Editing a nanobody against RQC P-site tRNA stabilizing factor

The target is RQC P-site tRNA stabilizing factor: MRLDKYLKVSRLIKRRTVANEACDAGRVMINGRPAKASADIKPGDSITISFGNREVKVEVLSVQETVRKEEAKEMFRYL

The binder starts as this nanobody, numbered sequentially along its chain: QVQLQESGGGLVQAGGSLRLSCTYSGQDFPIEYAGWFRQAPGKERETVATIRMSRGTTQYADAVKGRFTISRDNAKDTVYLEMNSLKPEDTAVYYCASQDLSSPSDNDYNWGQGTQVTVSS

Modelled complex:
Amino acid sequence: MRLDKYLKVSRLIKRRTVANEACDAGRVMINGRPAKASADIKPGDSITISFGNREVKVEVLSVQETVRKEEAKEMFRYL
Amino acid sequence: QVQLQESGGGLVQAGGSLRLSCTYSGQDFPIEYAGWFRQAPGKERETVATIRMSRGTTQYADAVKGRFTISRDNAKDTVYLEMNSLKPEDTAVYYCASQDLSSPSDNDYNWGQGTQVTVSS
């Protein structure tokens, strides 16, 4: 699944255009490396979202095209 | 635009317990910090407890250590404050607050409307 789509579907980033912009700005990493919005995401990957000295890190648990709001939070876990 | 909704306040006798809840919605980026603050009549708003969402790291005001516990439920976008061994001095309006990753400064919080906690002797 595309990284920007995963960020939106999982609701880690609410809007897909915002997720795309965050990737373009170098704020999103997969497994510790900056990733493009088009990068492929799979279960077991780690995602880091950073703004300066603030960050959130998660492990990808599942990738699904469409999920309910409550189920979206089960697509990842905080690290 | 992030919205916060507190619930669980009320009247309780000294020595009693309450559980406050704060539910978040509308954030573009993940909430990175959340906390509970309180303001008693005629006093400044003060920090009660905070939690860092990534690691679950918590901090507490000295006055509440050992009595209050902050926790999170990421599936529900909710942060809790378990308040035990309540004292009349705990009487205040309790506010939840949050910062997402994009917050421009450490002092720039989104605030709830507050919930009244009253502890009678």

All structures and binding outcomes here are computational estimates, not measurements.

What does D28A do to the starting design? Predicted binding is greatly reduced. The binder's Asp28, in CDR1, forms a salt bridge with target Arg15, rests against target Val18 and shares a backbone hydrogen bond with target Lys14. The mutant has no reliable modelled pose, plausibly because alanine cannot pair with the arginine's positive charge.

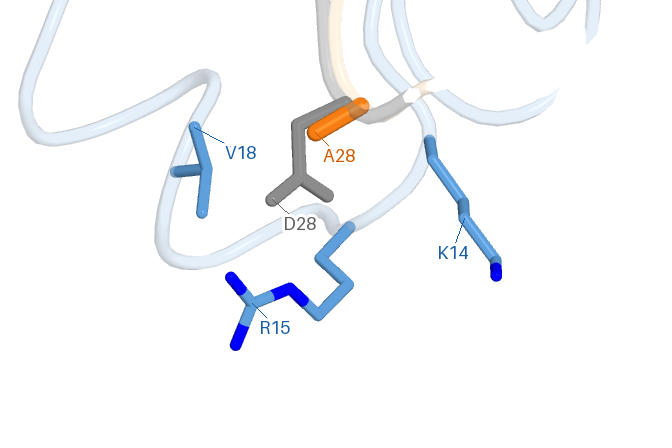
D28A is overlaid on the earlier pose, with the old side chain gray, the new one orange and target Lys14, Arg15 and Val18 blue. Only one of the repeated predictions is pictured each time, with dashes for its possible hydrogen bonds; the description keeps to bonds found in a majority of the models.

How do P30D and R55N fare together? This mutant is predicted to bind far worse and cannot be placed with confidence. The binder's Pro30 in CDR1 lies against target Leu12 and Val56, while its Arg55 in CDR2 only grazes target Leu79. Putting a charge against two hydrophobic side chains is the likelier problem, although the edits are not separated.

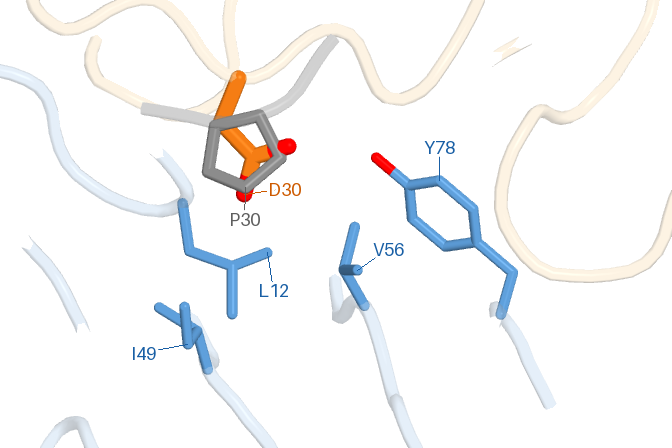
P30D is overlaid on the earlier pose beside target Leu12, Ile49, Val56 and Tyr78.

What happens with L101G and S103A in CDR3? The pair is computed to be strongly unfavorable. The binder's Leu101 nestles among target Ile49, Phe51, Arg54, Glu55 and Val56, and its Ser103 backbone hydrogen-bonds to target Arg54. No dependable complex emerges after the edits. Glycine removes the leucine's packing surface and loosens the loop, which could explain the loss, but this mutant alone cannot assign blame.

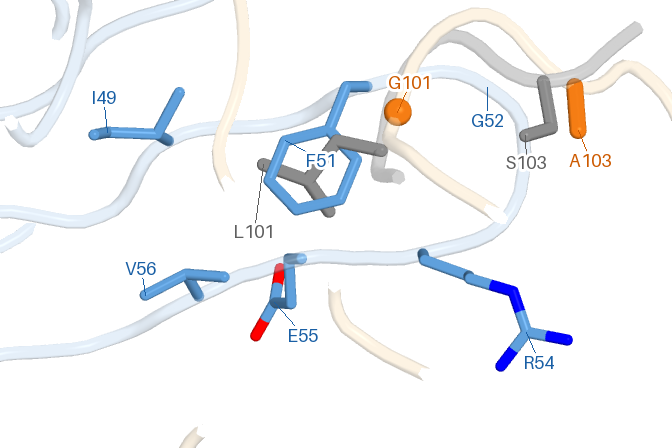
L101G and S103A are shown with target Ile49, Phe51, Arg54, Glu55 and Val56.

What about G26R in CDR1? It is expected to reduce affinity sharply. The binder's Gly26 only brushes target Lys14, and the mutant's placement is uncertain. Arginine may be repelled by that lysine, or the loop may need a backbone shape that glycine adopts more easily.

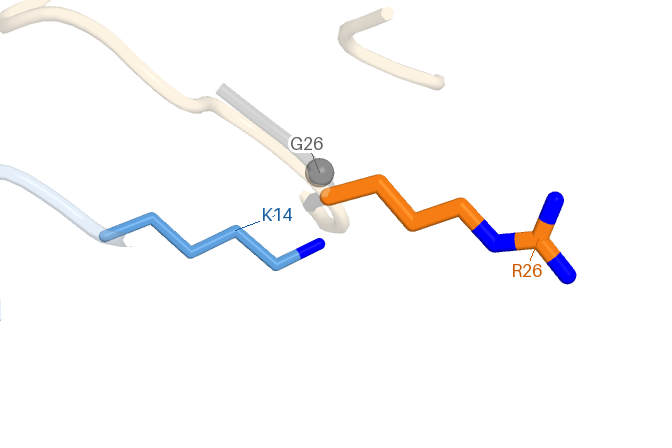
G26R is overlaid on the earlier pose next to target Lys14.

How does the binder respond to S54A with S102P? Predicted binding falls steeply, leaving no trustworthy pose. Its Ser54 in CDR2 lightly touches target Glu55, Val56, Lys57, Tyr78 and Leu79, while its Ser102 in CDR3 leans on target Phe51. Both edits remove a hydroxyl, and proline also restricts the backbone beside binder Leu101, so either could be responsible.

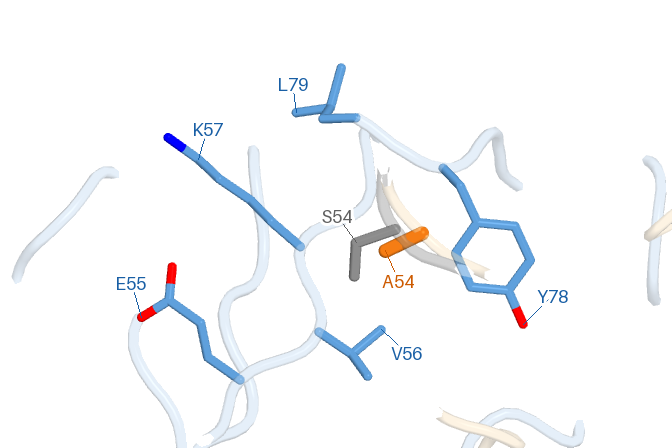
S54A is shown with target Glu55, Val56, Lys57, Tyr78 and Leu79.

What does D28L do? It is computed to be highly unfavorable, with no convincing bound arrangement. Leucine could in principle pack against target Val18, but it cannot replace the aspartate's salt bridge to target Arg15. Since small and large nonpolar side chains both fare badly here, the aspartate's charge or polarity probably matters more than its bulk.

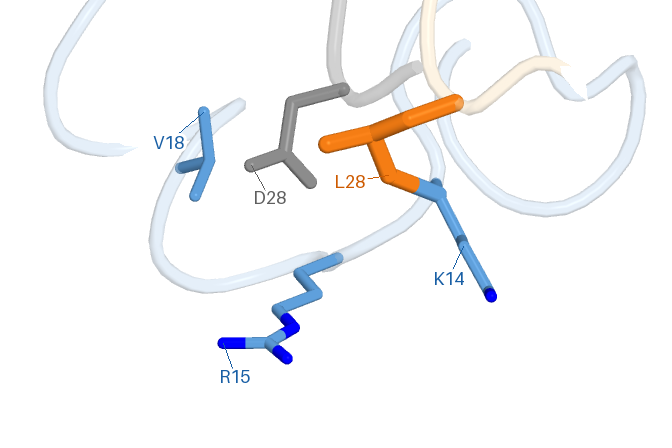
D28L appears beside target Lys14, Arg15 and Val18.

What follows from F29T and S105Y? The mutant is predicted to bind much worse, and its contacts cannot be read reliably. The binder's Phe29 in CDR1 sits in a hydrophobic patch of target Ile13, Val18, Ala22 and Phe51, which the small, polar threonine is unlikely to fill. Its Ser105 in CDR3 only skims target Arg54, but a bulky tyrosine there may carry its own cost.

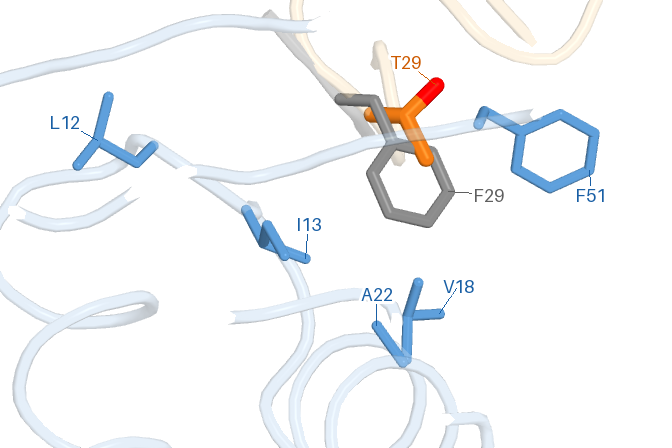
F29T is shown among target Leu12, Ile13, Val18, Ala22 and Phe51.

How does P104F in CDR3 turn out? A large drop in affinity is expected. The binder's Pro104 hardly meets target Arg54, and the mutant has no credible pose, so contacts do not explain the result. Proline may help hold the loop in shape.

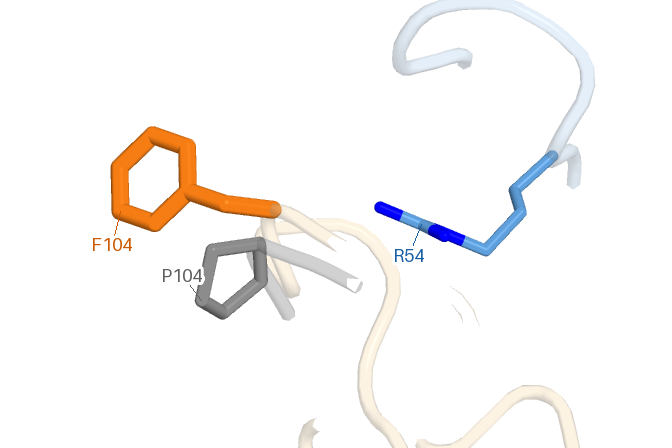
P104F is shown near target Arg54.

What comes of combining D100E and S103A in CDR3? Predicted binding is improved, and this becomes the best design so far, with both edits carried forward. The binder's Glu100 touches target Arg54 as lightly as the aspartate does. Its Ala103 keeps the hydrogen bond to that arginine, since a backbone bond needs no serine hydroxyl.

Elsewhere, binder Phe29 gains contact with target Ile49, and binder Leu101 adds a backbone hydrogen bond to target Arg54. The loops seem to settle more snugly, though neither edit can be credited alone. The result also points to L101G as the likelier problem in the earlier pairing with S103A.

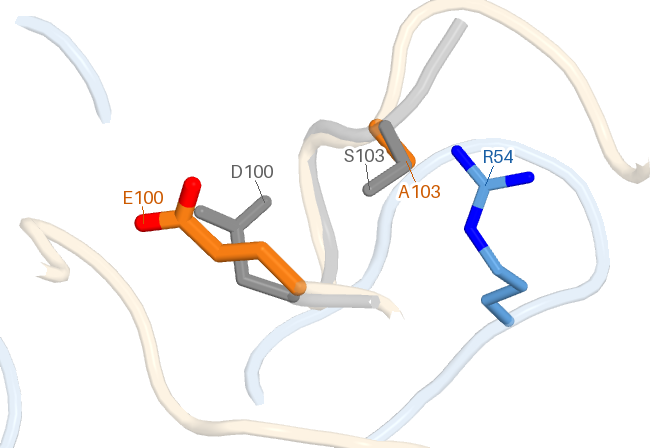
D100E and S103A are shown with target Arg54.

What do E32I and S102Y do on this new background? Together they are expected to reduce affinity. In the best design so far, binder Glu32 in CDR1 rests on target Val56, whereas the isoleucine lies against target Arg54. The binder's Tyr102 contacts target Phe51 just as the serine does, and target Tyr78 trades binder Asn74 for binder Ser54. These contacts offer no clear cause.

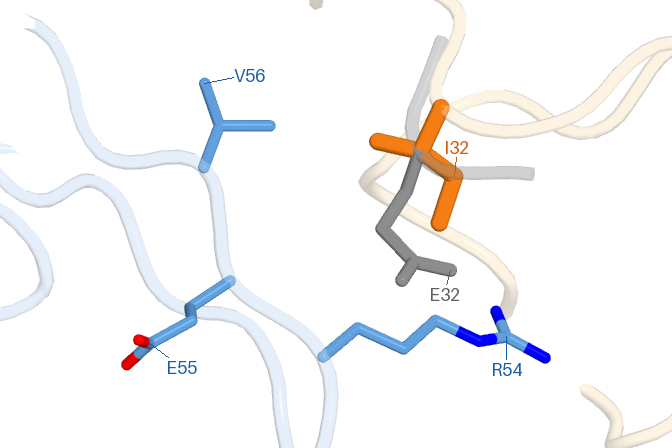
E32I is shown with target Arg54, Glu55 and Val56.

And E32I by itself? It is predicted to bind better, and the edit joins D100E and S103A in the best design so far. Binder position 32 again shifts from target Val56 to target Arg54, and target Tyr78 again exchanges the binder's framework Asn74 for its Ser54. Isoleucine may suit the nonpolar stem of the arginine. The comparison also isolates S102Y as the harmful edit in the previous mutant, perhaps because its ring crowds the loop.

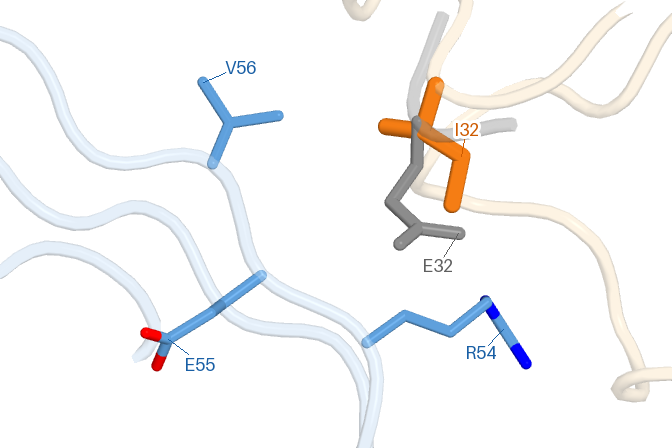
E32I appears alongside target Arg54, Glu55 and Val56.

Where do A103Q and P104D lead? Predicted binding is reduced relative to the best design so far. The binder keeps its backbone hydrogen bond from position 103 to target Arg54, and position 104 still only grazes that residue, so the contacts leave the loss unexplained. Both mutants that replace binder Pro104 fare worse, which fits a shaping role for proline, although the glutamine may contribute.

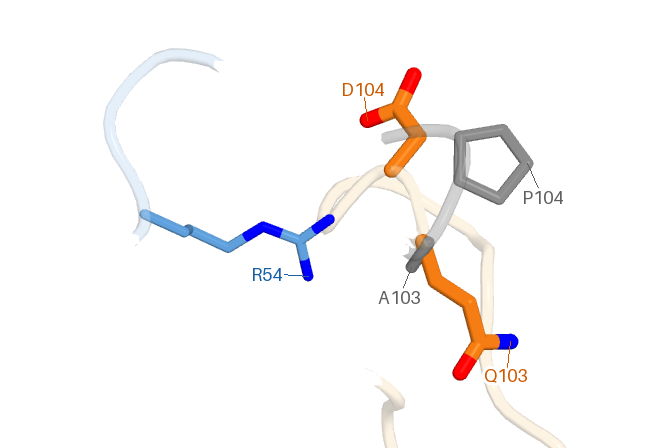
A103Q and P104D are shown beside target Arg54.

What is the effect of S54Y with A103G? The combination is computed to be unfavorable. The binder's Tyr54 retains the serine's contact with target Tyr78 and also reaches target Val56, while its Gly103 preserves the backbone bond to target Arg54. Added contact is therefore no guarantee of a gain. Glycine may make CDR3 too flexible, or the tyrosine may fit awkwardly.

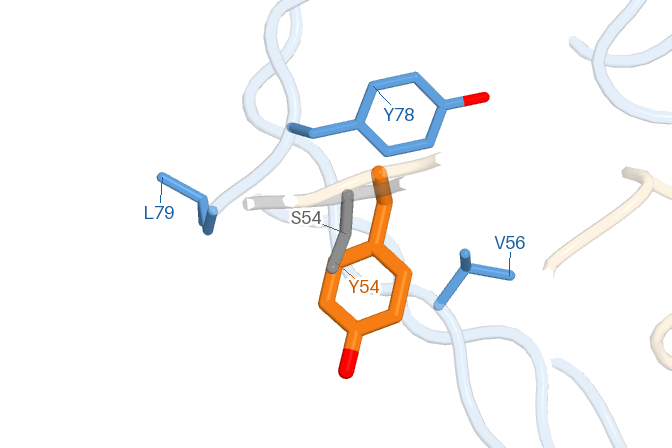
S54Y is shown with target Val56, Tyr78 and Leu79.

How do D28N and S105H compare with the best design so far? The mutant is predicted to bind worse. The binder's Asn28 holds the backbone hydrogen bond with target Lys14 but loses the salt bridge to target Arg15 and the contact with target Val18. Its His105, like the serine, scarcely reaches target Arg54. Asparagine resembles aspartate without the charge, so this supports a need for an acid, though the histidine could share the blame.

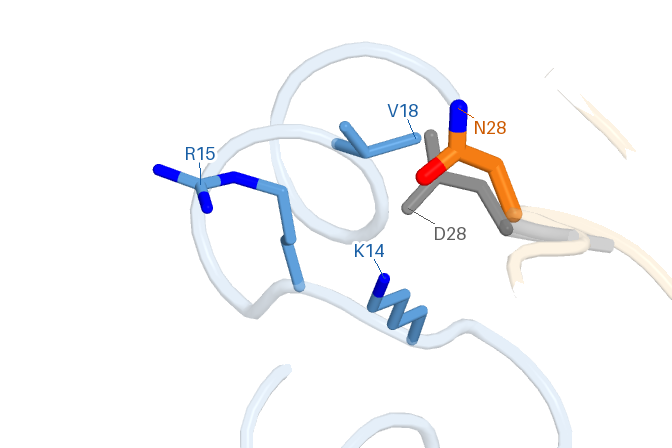
D28N is shown with target Lys14, Arg15 and Val18.

What does Q99L in CDR3 bring? It is expected to reduce affinity. Glutamine and leucine both make only marginal contact with target Arg54, but binder Ser54 loses its packing against target Tyr78. The effect may be indirect, with glutamine helping to position the binder's loops.

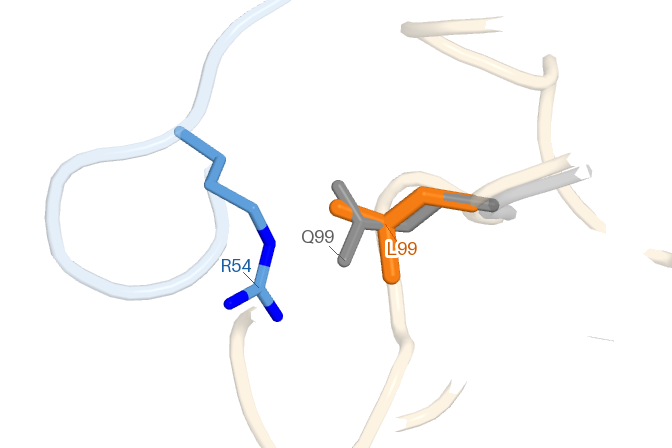
Q99L appears near target Arg54.

What happens with S105W? Predicted binding is severely reduced. The binder's Ser105 sits at the fringe of target Arg54, and with tryptophan no pose can be trusted. Tyrosine and histidine here also appear in losing mutants, and this single edit strengthens the inference that the position tolerates rings poorly.

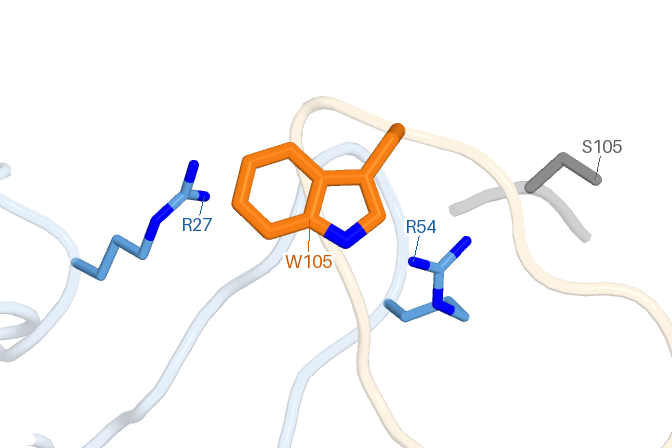
S105W is overlaid on the earlier pose with target Arg27 and Arg54.

How does R55W in CDR2 fare? Predicted binding is essentially unchanged, and the edit is not kept. The binder's Trp55 settles against target Leu79, which the arginine only brushes. The nonpolar pairing is chemically reasonable, but it seems to add little at this spot.

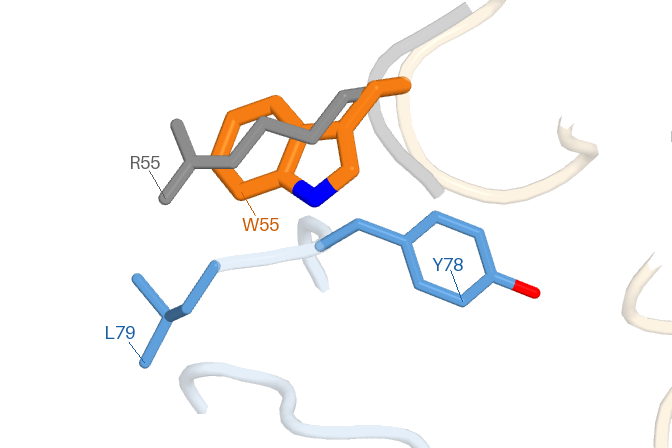
R55W is shown beside target Tyr78 and Leu79.

The best design overall carries E32I, D100E and S103A: QVQLQESGGGLVQAGGSLRLSCTYSGQDFPIIYAGWFRQAPGKERETVATIRMSRGTTQYADAVKGRFTISRDNAKDTVYLEMNSLKPEDTAVYYCASQELSAPSDNDYNWGQGTQVTVSS

It is predicted to bind far better than the starting design, although confidence in its modelled interface is only moderate.

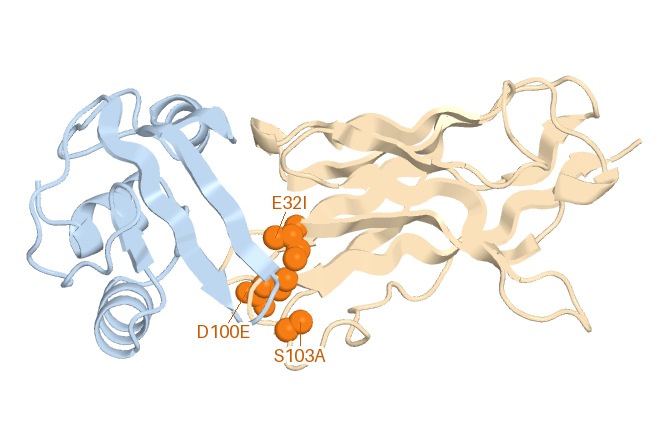
The whole final complex shows the target in pale blue and the binder in pale orange, with the E32I, D100E and S103A side chains as orange spheres.

The predictions favor a binder that holds this target mainly through CDR1 and CDR3. In CDR1, they favor an acidic Asp28 facing target Arg15, an aromatic Phe29 against target Ile13, Val18, Ala22, Ile49 and Phe51, and a nonpolar Pro30 against target Leu12 and Val56. Isoleucine is preferred to glutamate at binder position 32, beside target Arg54.

In CDR3, they favor a hydrophobic Leu101 on the patch around target Ile49, Phe51 and Val56, a small Ser102, and Glu100 paired with Ala103. Target Arg54 is a hub in the final model, with hydrogen bonds to the backbones of binder Leu101 and Ala103 and a salt bridge to binder Asp106. The binder's framework Asp77 also pairs with target Lys73, and its Ser54 rests on target Tyr78, although neither Asp77 nor Asp106 is tested by an edit.

The predictions argue for keeping the binder's Gly26, Gln99 and Pro104, and for avoiding neutral residues at position 28 and bulky rings at 102, 104 and 105. Less directly, the paired edits warn against a charge at binder position 30 and against shrinking its Phe29 or Leu101. Even residues that hardly meet the target deserve care, since they may shape the loops that carry the interface.